A minibinder against 2-isopropylmalate synthase

The starting design was a helical minibinder of 64 residues, set against 2-isopropylmalate synthase from Actinomycetes. Its structures and outcomes, and those of its mutants, were computed by a structural model, so they are plausible but untested.

Target, possibly a single domain of the enzyme: MTGLRLTTELARRGPAAAIVLTDEQVATLGAAKTPPVRVTIGGVTVRVRIGRMGGENLVGLNKAVRAELGVEAGQTVDALVELDEQPREVDVPTELAEALDAEGLRAAFDALAPSARKEHARSVADAKRADTRARRVEAVVASLRGS

Starting binder: MNYFSKLRKFFTPEERAEALRYFRRFGVTERLARKYAKEILEVLRAGGGAKNFEWFINLYADDQ

Folding the sequences together gives this model.
């Protein structure tokens, strides 16, 4: 439950365009005040961040992002804004990475929330014995198969 | 601090010091700082610290 769908005119802010959000709209996405987000317009999704200035919450669209979306300031768009839970780099143990690749499940693993990926990686890394580590790797793989 | 000359009296000493630290950290030129001095004040006053300032720079310096 994280999506904010809106129809809005893209505001001009300096050299950029922006989606302007109220404090209440940002709060519907979660507790963070300036979270990273995914923005989808016209079937194209970009990863940006909500920032704050001048008493406003802004989903800022720089030149490269506007080109990717095919939009400009003053244009009315239908946008979907969602929290971007895409992982920062997580140190995945070699054994887990190999098993995920072998099963074709690396994309499914990468789609998990960052906390879930970190916990899975920690569980495997904490195993001192190879047989325990192999069991934990299989548990992670099995959980993704049931998705 | 001289590139804020027209708006300098509206910045507190703390805001000016913070702006100068971010200018050094993020490579903000005098030209950019002068062009967007009002917006720089607005982003500093929003209170999001270095991450929010970096967001502002990535957005406003894009075409510069």
């Amino acid at each position: 439950m994280t999506g904010l769908r809106l129809t809005t005119e893209l505001a001009r802010r300096g050299p950029a365009a922006a989606i302007v959000l109220t404090d209440e709209q940002v709060a519907t996405l979660g507790a963070a005040k300036t979270p990273p987000v995914r923005v989808t317009i016209g079937g194209v999704t970009v990863r940006v961040r909500i920032g704050r200035m001048g008493g406003e919450n802004l989903v800022g669209l720089n030149k490269a992002v506007r080109a990717e979306l095919g939009v400009e300031a003053g244009q009315t768009v239908d946008a979907l804004v969602e929290l971007d839970e895409q992982p920062r780099e997580v140190d995945v143990p070699t054994e887990l990475a190999e098993a995920l690749d072998a099963e074709g499940l690396r994309a499914a693993f990468d789609a998990l929330a960052p906390s879930a990926r970190k916990e899975h990686a920690r569980s495997v890394a904490d195993a001192k014995r190879a047989d325990t580590r192999a069991r934990r790797v299989e548990a992670v793989v099995a959980s993704l198969r049931g998705s | 601090m001289n590139y804020f000359s027209k708006l300098r009296k509206f910045f507190t000493p703390e805001e000016r010091a913070e702006a100068l630290r971010y200018f050094r950290r993020f490579g903000v030129t005098e030209r950019l700082a002068r062009k967007y001095a009002k917006e720089i004040l607005e982003v500093l006053r929003a209170g999001g610290g270095a991450k929010n300032f970096e967001w502002f720079i990535n957005l406003y310096a894009d075409d510069q």

The binder sat on its third and fourth helices. From helix 3, Glu39, Glu42 and Val43 gathered around the target's Met53, while Tyr36 touched the target's Pro15. From helix 4, Trp55 lay across the target's strand residues Arg49, Gly51, Met53 and Leu58, and Leu59 met its Ala16, Gly60, Leu61 and Asn62. The binder's Tyr60 reached from the target's Arg13, Gly14 and Pro15 over to Met53.

Each mutant was built on, and compared with, the best design so far, called the template. All mutations were in the binder.

The first mutant, Y36F with F56M, was inferior to the template by the score. Phe36 still touched the target's Pro15, as the tyrosine had, but Met56 did not keep the old phenylalanine's contact with the target's Met53. The pose shifted, and the binder's Asp62 lost its hydrogen bond to the backbone of the target's Lys63. Either mutation could have been responsible.

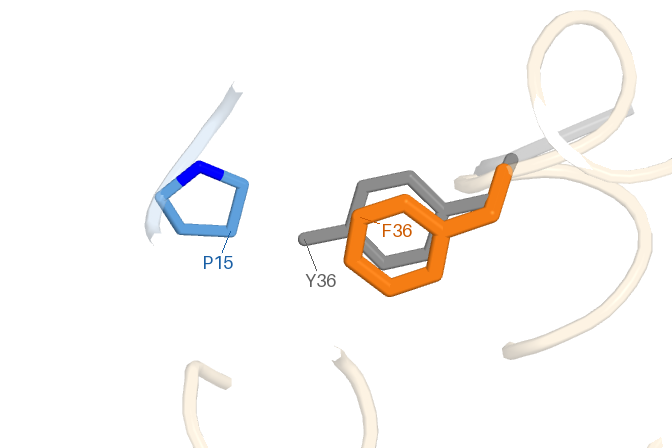
Y36F beside the target's Pro15, with the old side chain in gray, the new one in orange and target residues in blue. Throughout, dashed lines are the polar contacts of just the one model drawn; the description keeps to bonds found in a majority of the models.

E39W and D63Y together also gave an inferior score. Trp39 kept the glutamate's contact with the target's Met53 and added Gly14. Tyr63 packed against the target's Pro15, which the aspartate had only grazed, and hydrogen-bonded to its backbone. However, the binder's Tyr60 lost Gly14, so the added bulk may have displaced an existing contact.

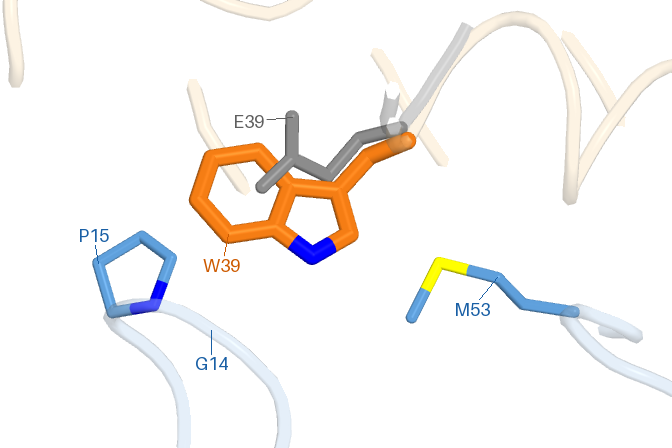
E39W with the target's Gly14, Pro15 and Met53.

With V43L and L59F, the design was inferior by the score. Leu43 touched the target's Met53 just as valine had. Phe59 left the target's Leu61 and Asn62 and spread toward Arg13, Ala17, Ala18 and Leu58. The binder moved, and its Asn52 lost a hydrogen bond to the backbone of the target's Arg52. The larger side chains may not have fitted the original seating.

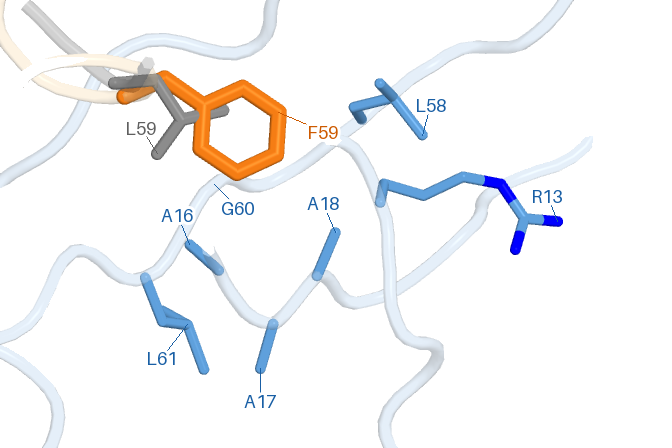
L59F among the target's Arg13, Ala16, Ala17, Ala18, Leu58, Gly60 and Leu61.

The pair A46D and K51D left the score about level. Where alanine had simply touched the target's Arg52, Asp46 formed a salt bridge with it and hydrogen-bonded to the backbone of Met53, Gly54 and Gly55. Asp51, like the lysine, hardly reached the target. Meanwhile the binder's Glu42 slipped off the target's Met53 and its Asp62 lost the bond to Lys63, which perhaps cancelled the gains.

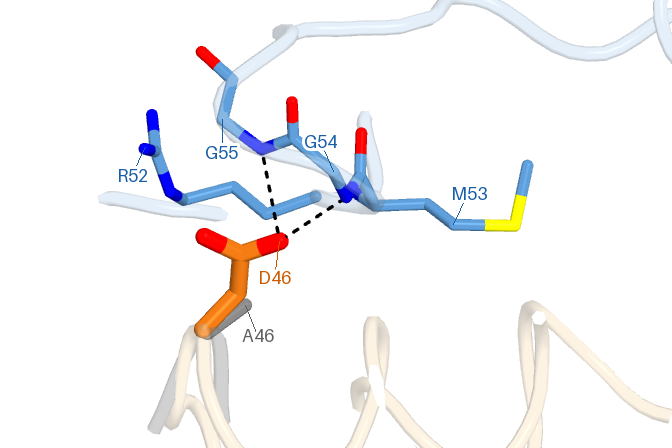
A46D with the target's Arg52, Met53, Gly54 and Gly55.

N52K combined with Y60M was far inferior by the score. The model could not place this mutant reliably, so its contacts are unknown. It had given up both the asparagine that bonded to the backbone of the target's Arg52 and the ring that spanned the target's Pro15 loop and Met53.

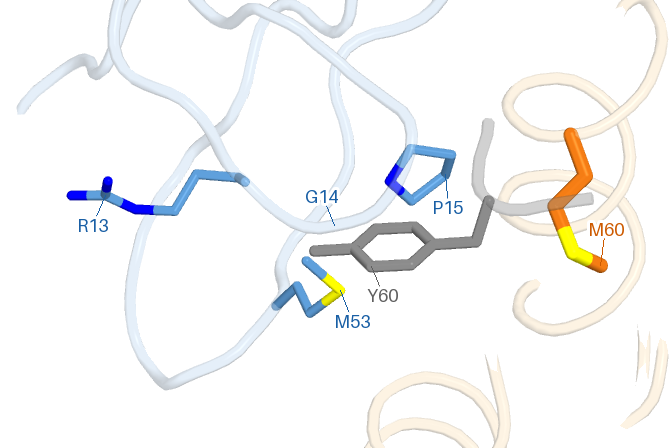
Y60M and the target's Arg13, Gly14, Pro15 and Met53.

K51D with L59N proved superior by the score and became the template. Asn59 kept the leucine's contacts with the target's Ala16 and Gly60 and added a hydrogen bond to the backbone of Leu61, something a hydrocarbon side chain cannot do. Asp51 settled against the target's Arg49, and the binder's Trp55 gained a bond to the backbone of the target's Leu58. Since K51D had appeared in a neutral pair, L59N seems the likelier cause, although it was not tested alone.

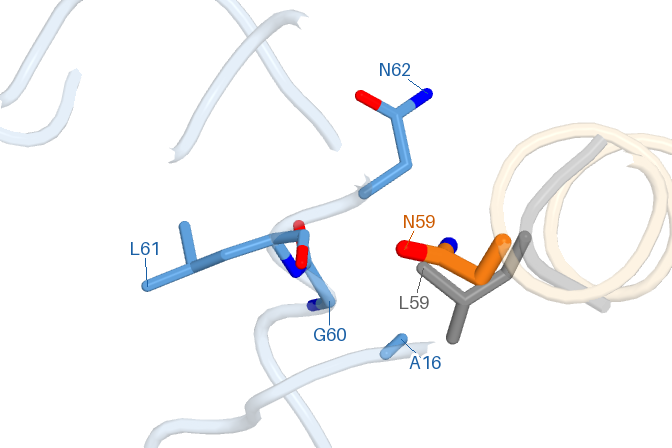
L59N with the target's Ala16, Gly60, Leu61 and Asn62.

Against this new template, E42A plus Y60H scored as inferior. Ala42 kept the target's Met53 but no longer reached Gly54. His60 held the target's Pro15 and Met53 while losing Arg13 and Gly14. Both side chains were smaller than those they replaced, and the reduced coverage probably mattered.

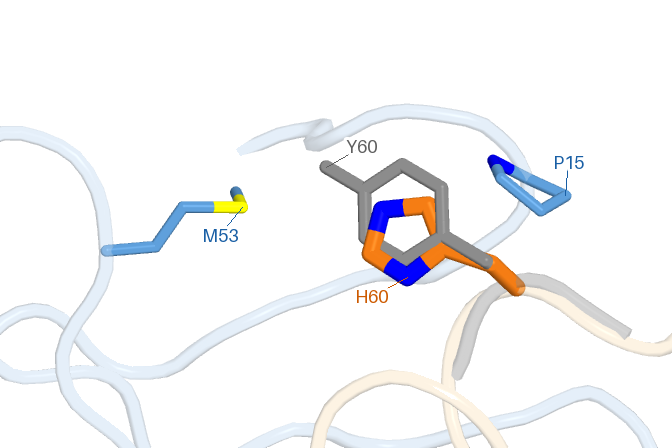
Y60H with the target's Pro15 and Met53.

The score was likewise inferior for E42Q with N59D. Gln42 reproduced the glutamate's contacts. Asp59, however, lost the target's Ala16 and the bond to Leu61, bonding to the backbone of Arg49 instead as the pose shifted. Asparagine can donate a hydrogen bond and aspartate normally cannot, which may explain why such similar shapes behaved differently.

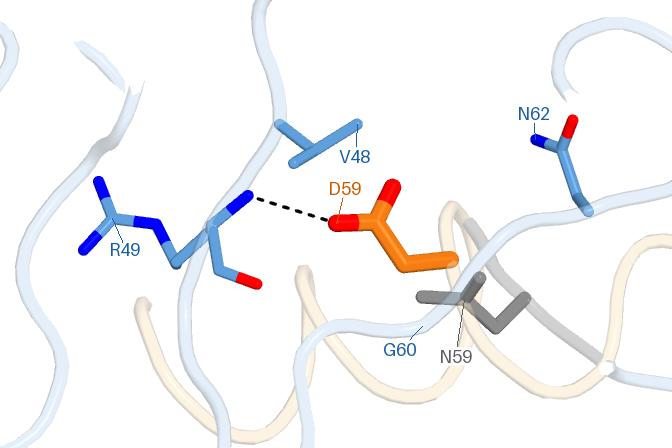
N59D with the target's Val48, Arg49, Gly60 and Asn62.

A triple mutant, Y3F, N59F and Y60F, was far inferior by the score. Position 3 had no lasting target contact in either form. Phe59 traded the bond to the target's Leu61 for packing against Arg13 and Ala17, while Phe60, lacking the hydroxyl, lost Arg13. The binder's Trp55 also lost its bond to the target's Leu58. Extra nonpolar contact apparently did not make up for these losses.

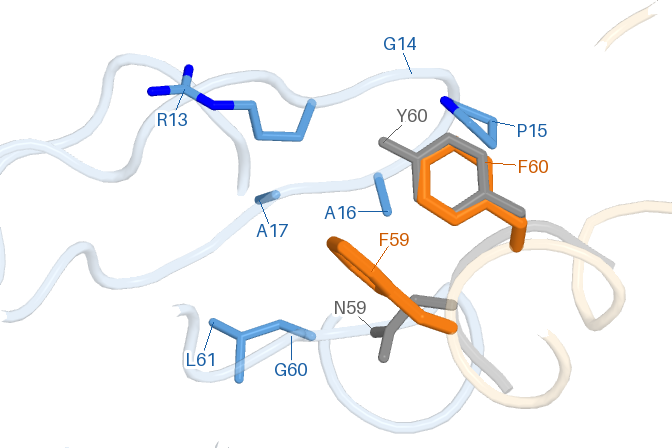
N59F and Y60F with the target's Arg13 to Ala17, Gly60 and Leu61.

W55Y and D63R made a mutant that was inferior by the score. Tyr55 covered the tryptophan's patch and also touched the target's Ile50 and Gly60, but it made neither of the backbone hydrogen bonds to Arg49 and Leu58. Arg63 left the target's Pro15. The pose shifted and the binder's Asn59 lost its bond to the target's Leu61, suggesting that an aromatic ring alone was not enough at position 55.

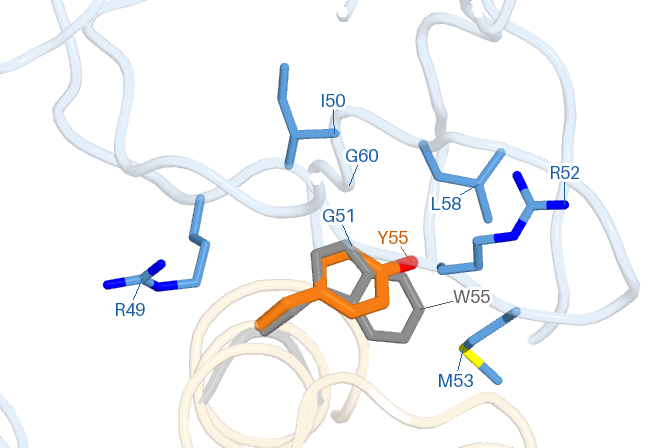
W55Y with the target's Arg49 to Met53, Leu58 and Gly60.

For E42W, N58S and N59H, the score was far inferior. Trp42 and Ser58 kept the contacts of their predecessors. His59 still packed in the same site, but bonded to the backbone of the target's Gly60 in place of Leu61, and the binder's Trp55 lost its bond to the target's Leu58. These modest changes do not readily explain so large a drop.

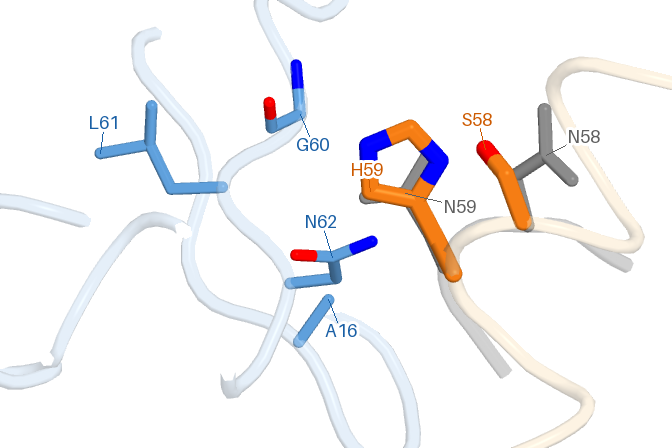
N59H and N58S with the target's Ala16, Gly60, Leu61 and Asn62.

W55N paired with Y60I fell far below the template by the score. Of the tryptophan's partners on the target, Asn55 retained only Arg49, and of the tyrosine's, Ile60 retained only Pro15. Neither reached Met53, and the binder's Asn59 lost its bond to the target's Leu61. Removing two broad rings probably stripped away much of the central packing.

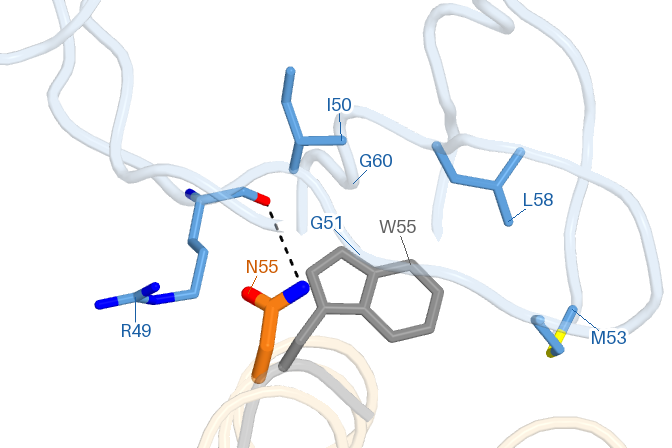
W55N with the target's Arg49, Ile50, Gly51, Met53, Leu58 and Gly60.

Next came E39I, W55Q and D63E, far inferior by the score. No dependable binding geometry emerged. Glutamine can donate a hydrogen bond but lacks the indole's flat surface, so W55Q is a reasonable suspect. The other mutations also changed residues that had touched the target, at Met53 and Pro15.

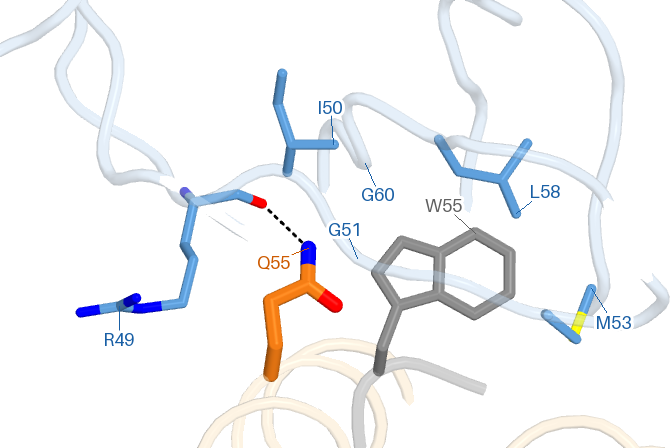
W55Q and the target's Arg49, Ile50, Gly51, Met53, Leu58 and Gly60.

Y36R, E42V and D51M also yielded a far inferior score, with the binder's placement left uncertain. In the template these positions had touched the target's Gly14, its Met53 and Gly54, and its Arg49, respectively. Removing two acids and adding an arginine may have suited this arginine-rich surface poorly, but there were no contacts to check that against.

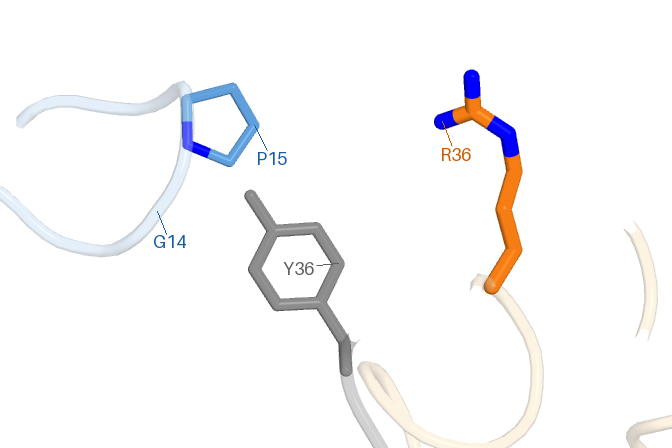
Y36R, laid onto the template's pose, with the target's Gly14 and Pro15.

The combination of Y36F and Y60K was far inferior by the score. Phe36 touched the target's Pro15 where the tyrosine had touched Gly14, and the pose shifted. Lys60 only brushed Pro15, abandoning the target's Arg13, Gly14 and Met53. A flexible, charged chain seems a poor substitute for a ring lying across this patch.

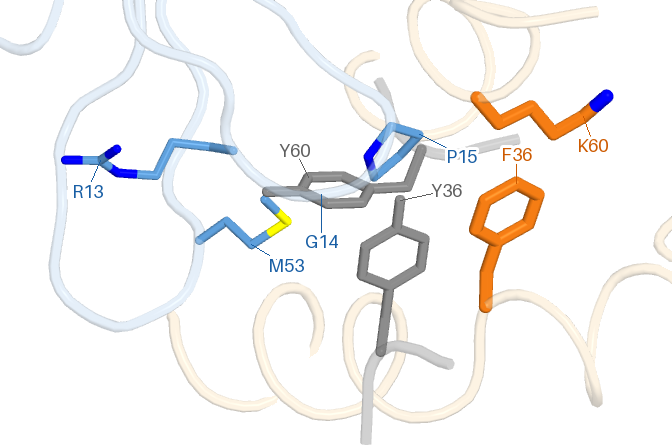
Y60K and Y36F with the target's Arg13, Gly14, Pro15 and Met53.

By the score, Y36W with E39Q and E42D was far inferior. Trp36 moved from the target's Gly14 to Pro15, Gln39 stayed on Met53, and the shorter Asp42 kept Gly54 but lost Met53. Farther away, the binder's Asn59 and Asp62 lost their bonds to the backbone of the target's Leu61 and Lys63. Changes in helix 3 thus appeared to unsettle helix 4.

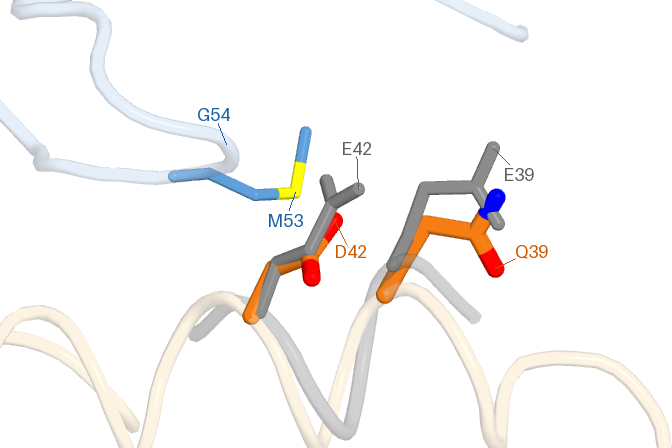
E42D and E39Q with the target's Met53 and Gly54.

Y60R, D62E and D63E together scored as far inferior. Arg60 bonded to the backbone of the target's Arg13 and touched Pro15, but lost Gly14 and Met53. Glu62 kept the bond to the target's Lys63, yet both new glutamates lost the aspartates' contact with Pro15. A new hydrogen bond apparently could not replace the lost packing.

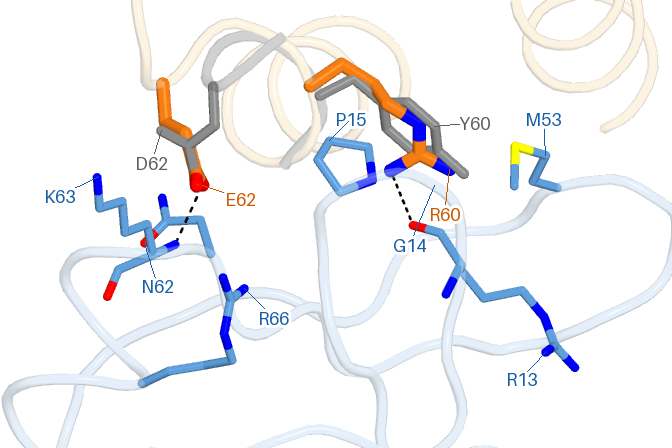
Y60R and D62E with the target's Arg13 to Pro15, Met53, Asn62, Lys63 and Arg66.

The mutant carrying K6F, R25L and A46D was superior by the score and became the template. Position 6 stayed clear of the target. Leu25, unlike the arginine, packed against Ala116, Glu119 and His120 on a target helix, and the binder's Phe26 joined it at Glu119. The binder's Asp51 gained hydrogen bonds to the target's Ser115. Asp46 again bonded to the backbone of the target's Met53, Gly54 and Gly55, this time without the salt bridge. Since A46D had earlier been part of a neutral pair, the new helical patch is an attractive explanation, but no mutation was isolated.

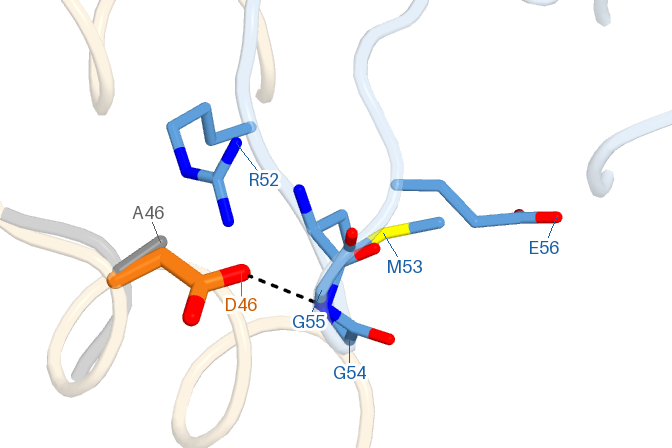
A46D with the target's Arg52 to Glu56.

This design was the best overall. It carried K6F, R25L, A46D, K51D and L59N, was far superior to the start by the score, and had a confidently predicted interface.

Final binder: MNYFSFLRKFFTPEERAEALRYFRLFGVTERLARKYAKEILEVLRDGGGADNFEWFINNYADDQ

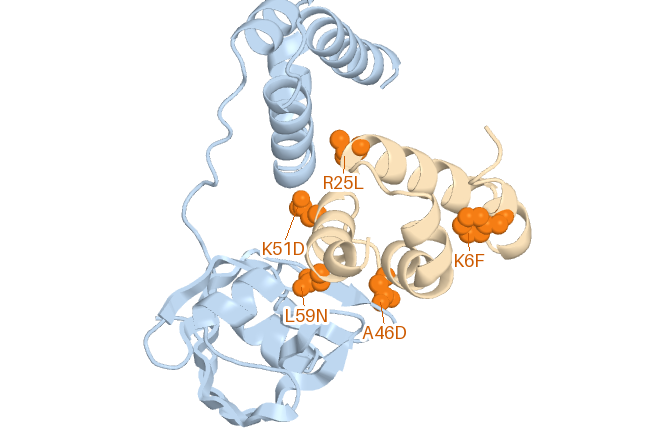
The final complex, with the target in pale blue, the binder in pale orange and the side chains that differ from the start as orange spheres.

For this target, the predictions favor two broad rings at the binder's core contacts: tryptophan at 55, covering the target's strands and bonding to their backbone, and tyrosine at 60, spanning the Pro15 loop and Met53. Every mutant that replaced either was inferior, though each carried other mutations too. The binder's Glu39, Glu42 and Val43 completed the packing around the target's Met53.

Around that core, the predictions favor short polar side chains that meet the target's backbone: asparagine at 59 for Leu61, asparagine at 52 for Arg52, and aspartate at 46 for the turn from Met53 to Gly55. They also favor the binder's Asp51 and Glu54 near the target's Arg49, Ser115 and Lys118, and a nonpolar leucine at 25 against the helix bearing Ala116. They argue against rings or an acid at 59, smaller or positively charged replacements for the two core rings, and added bulk that wins contacts while displacing existing ones.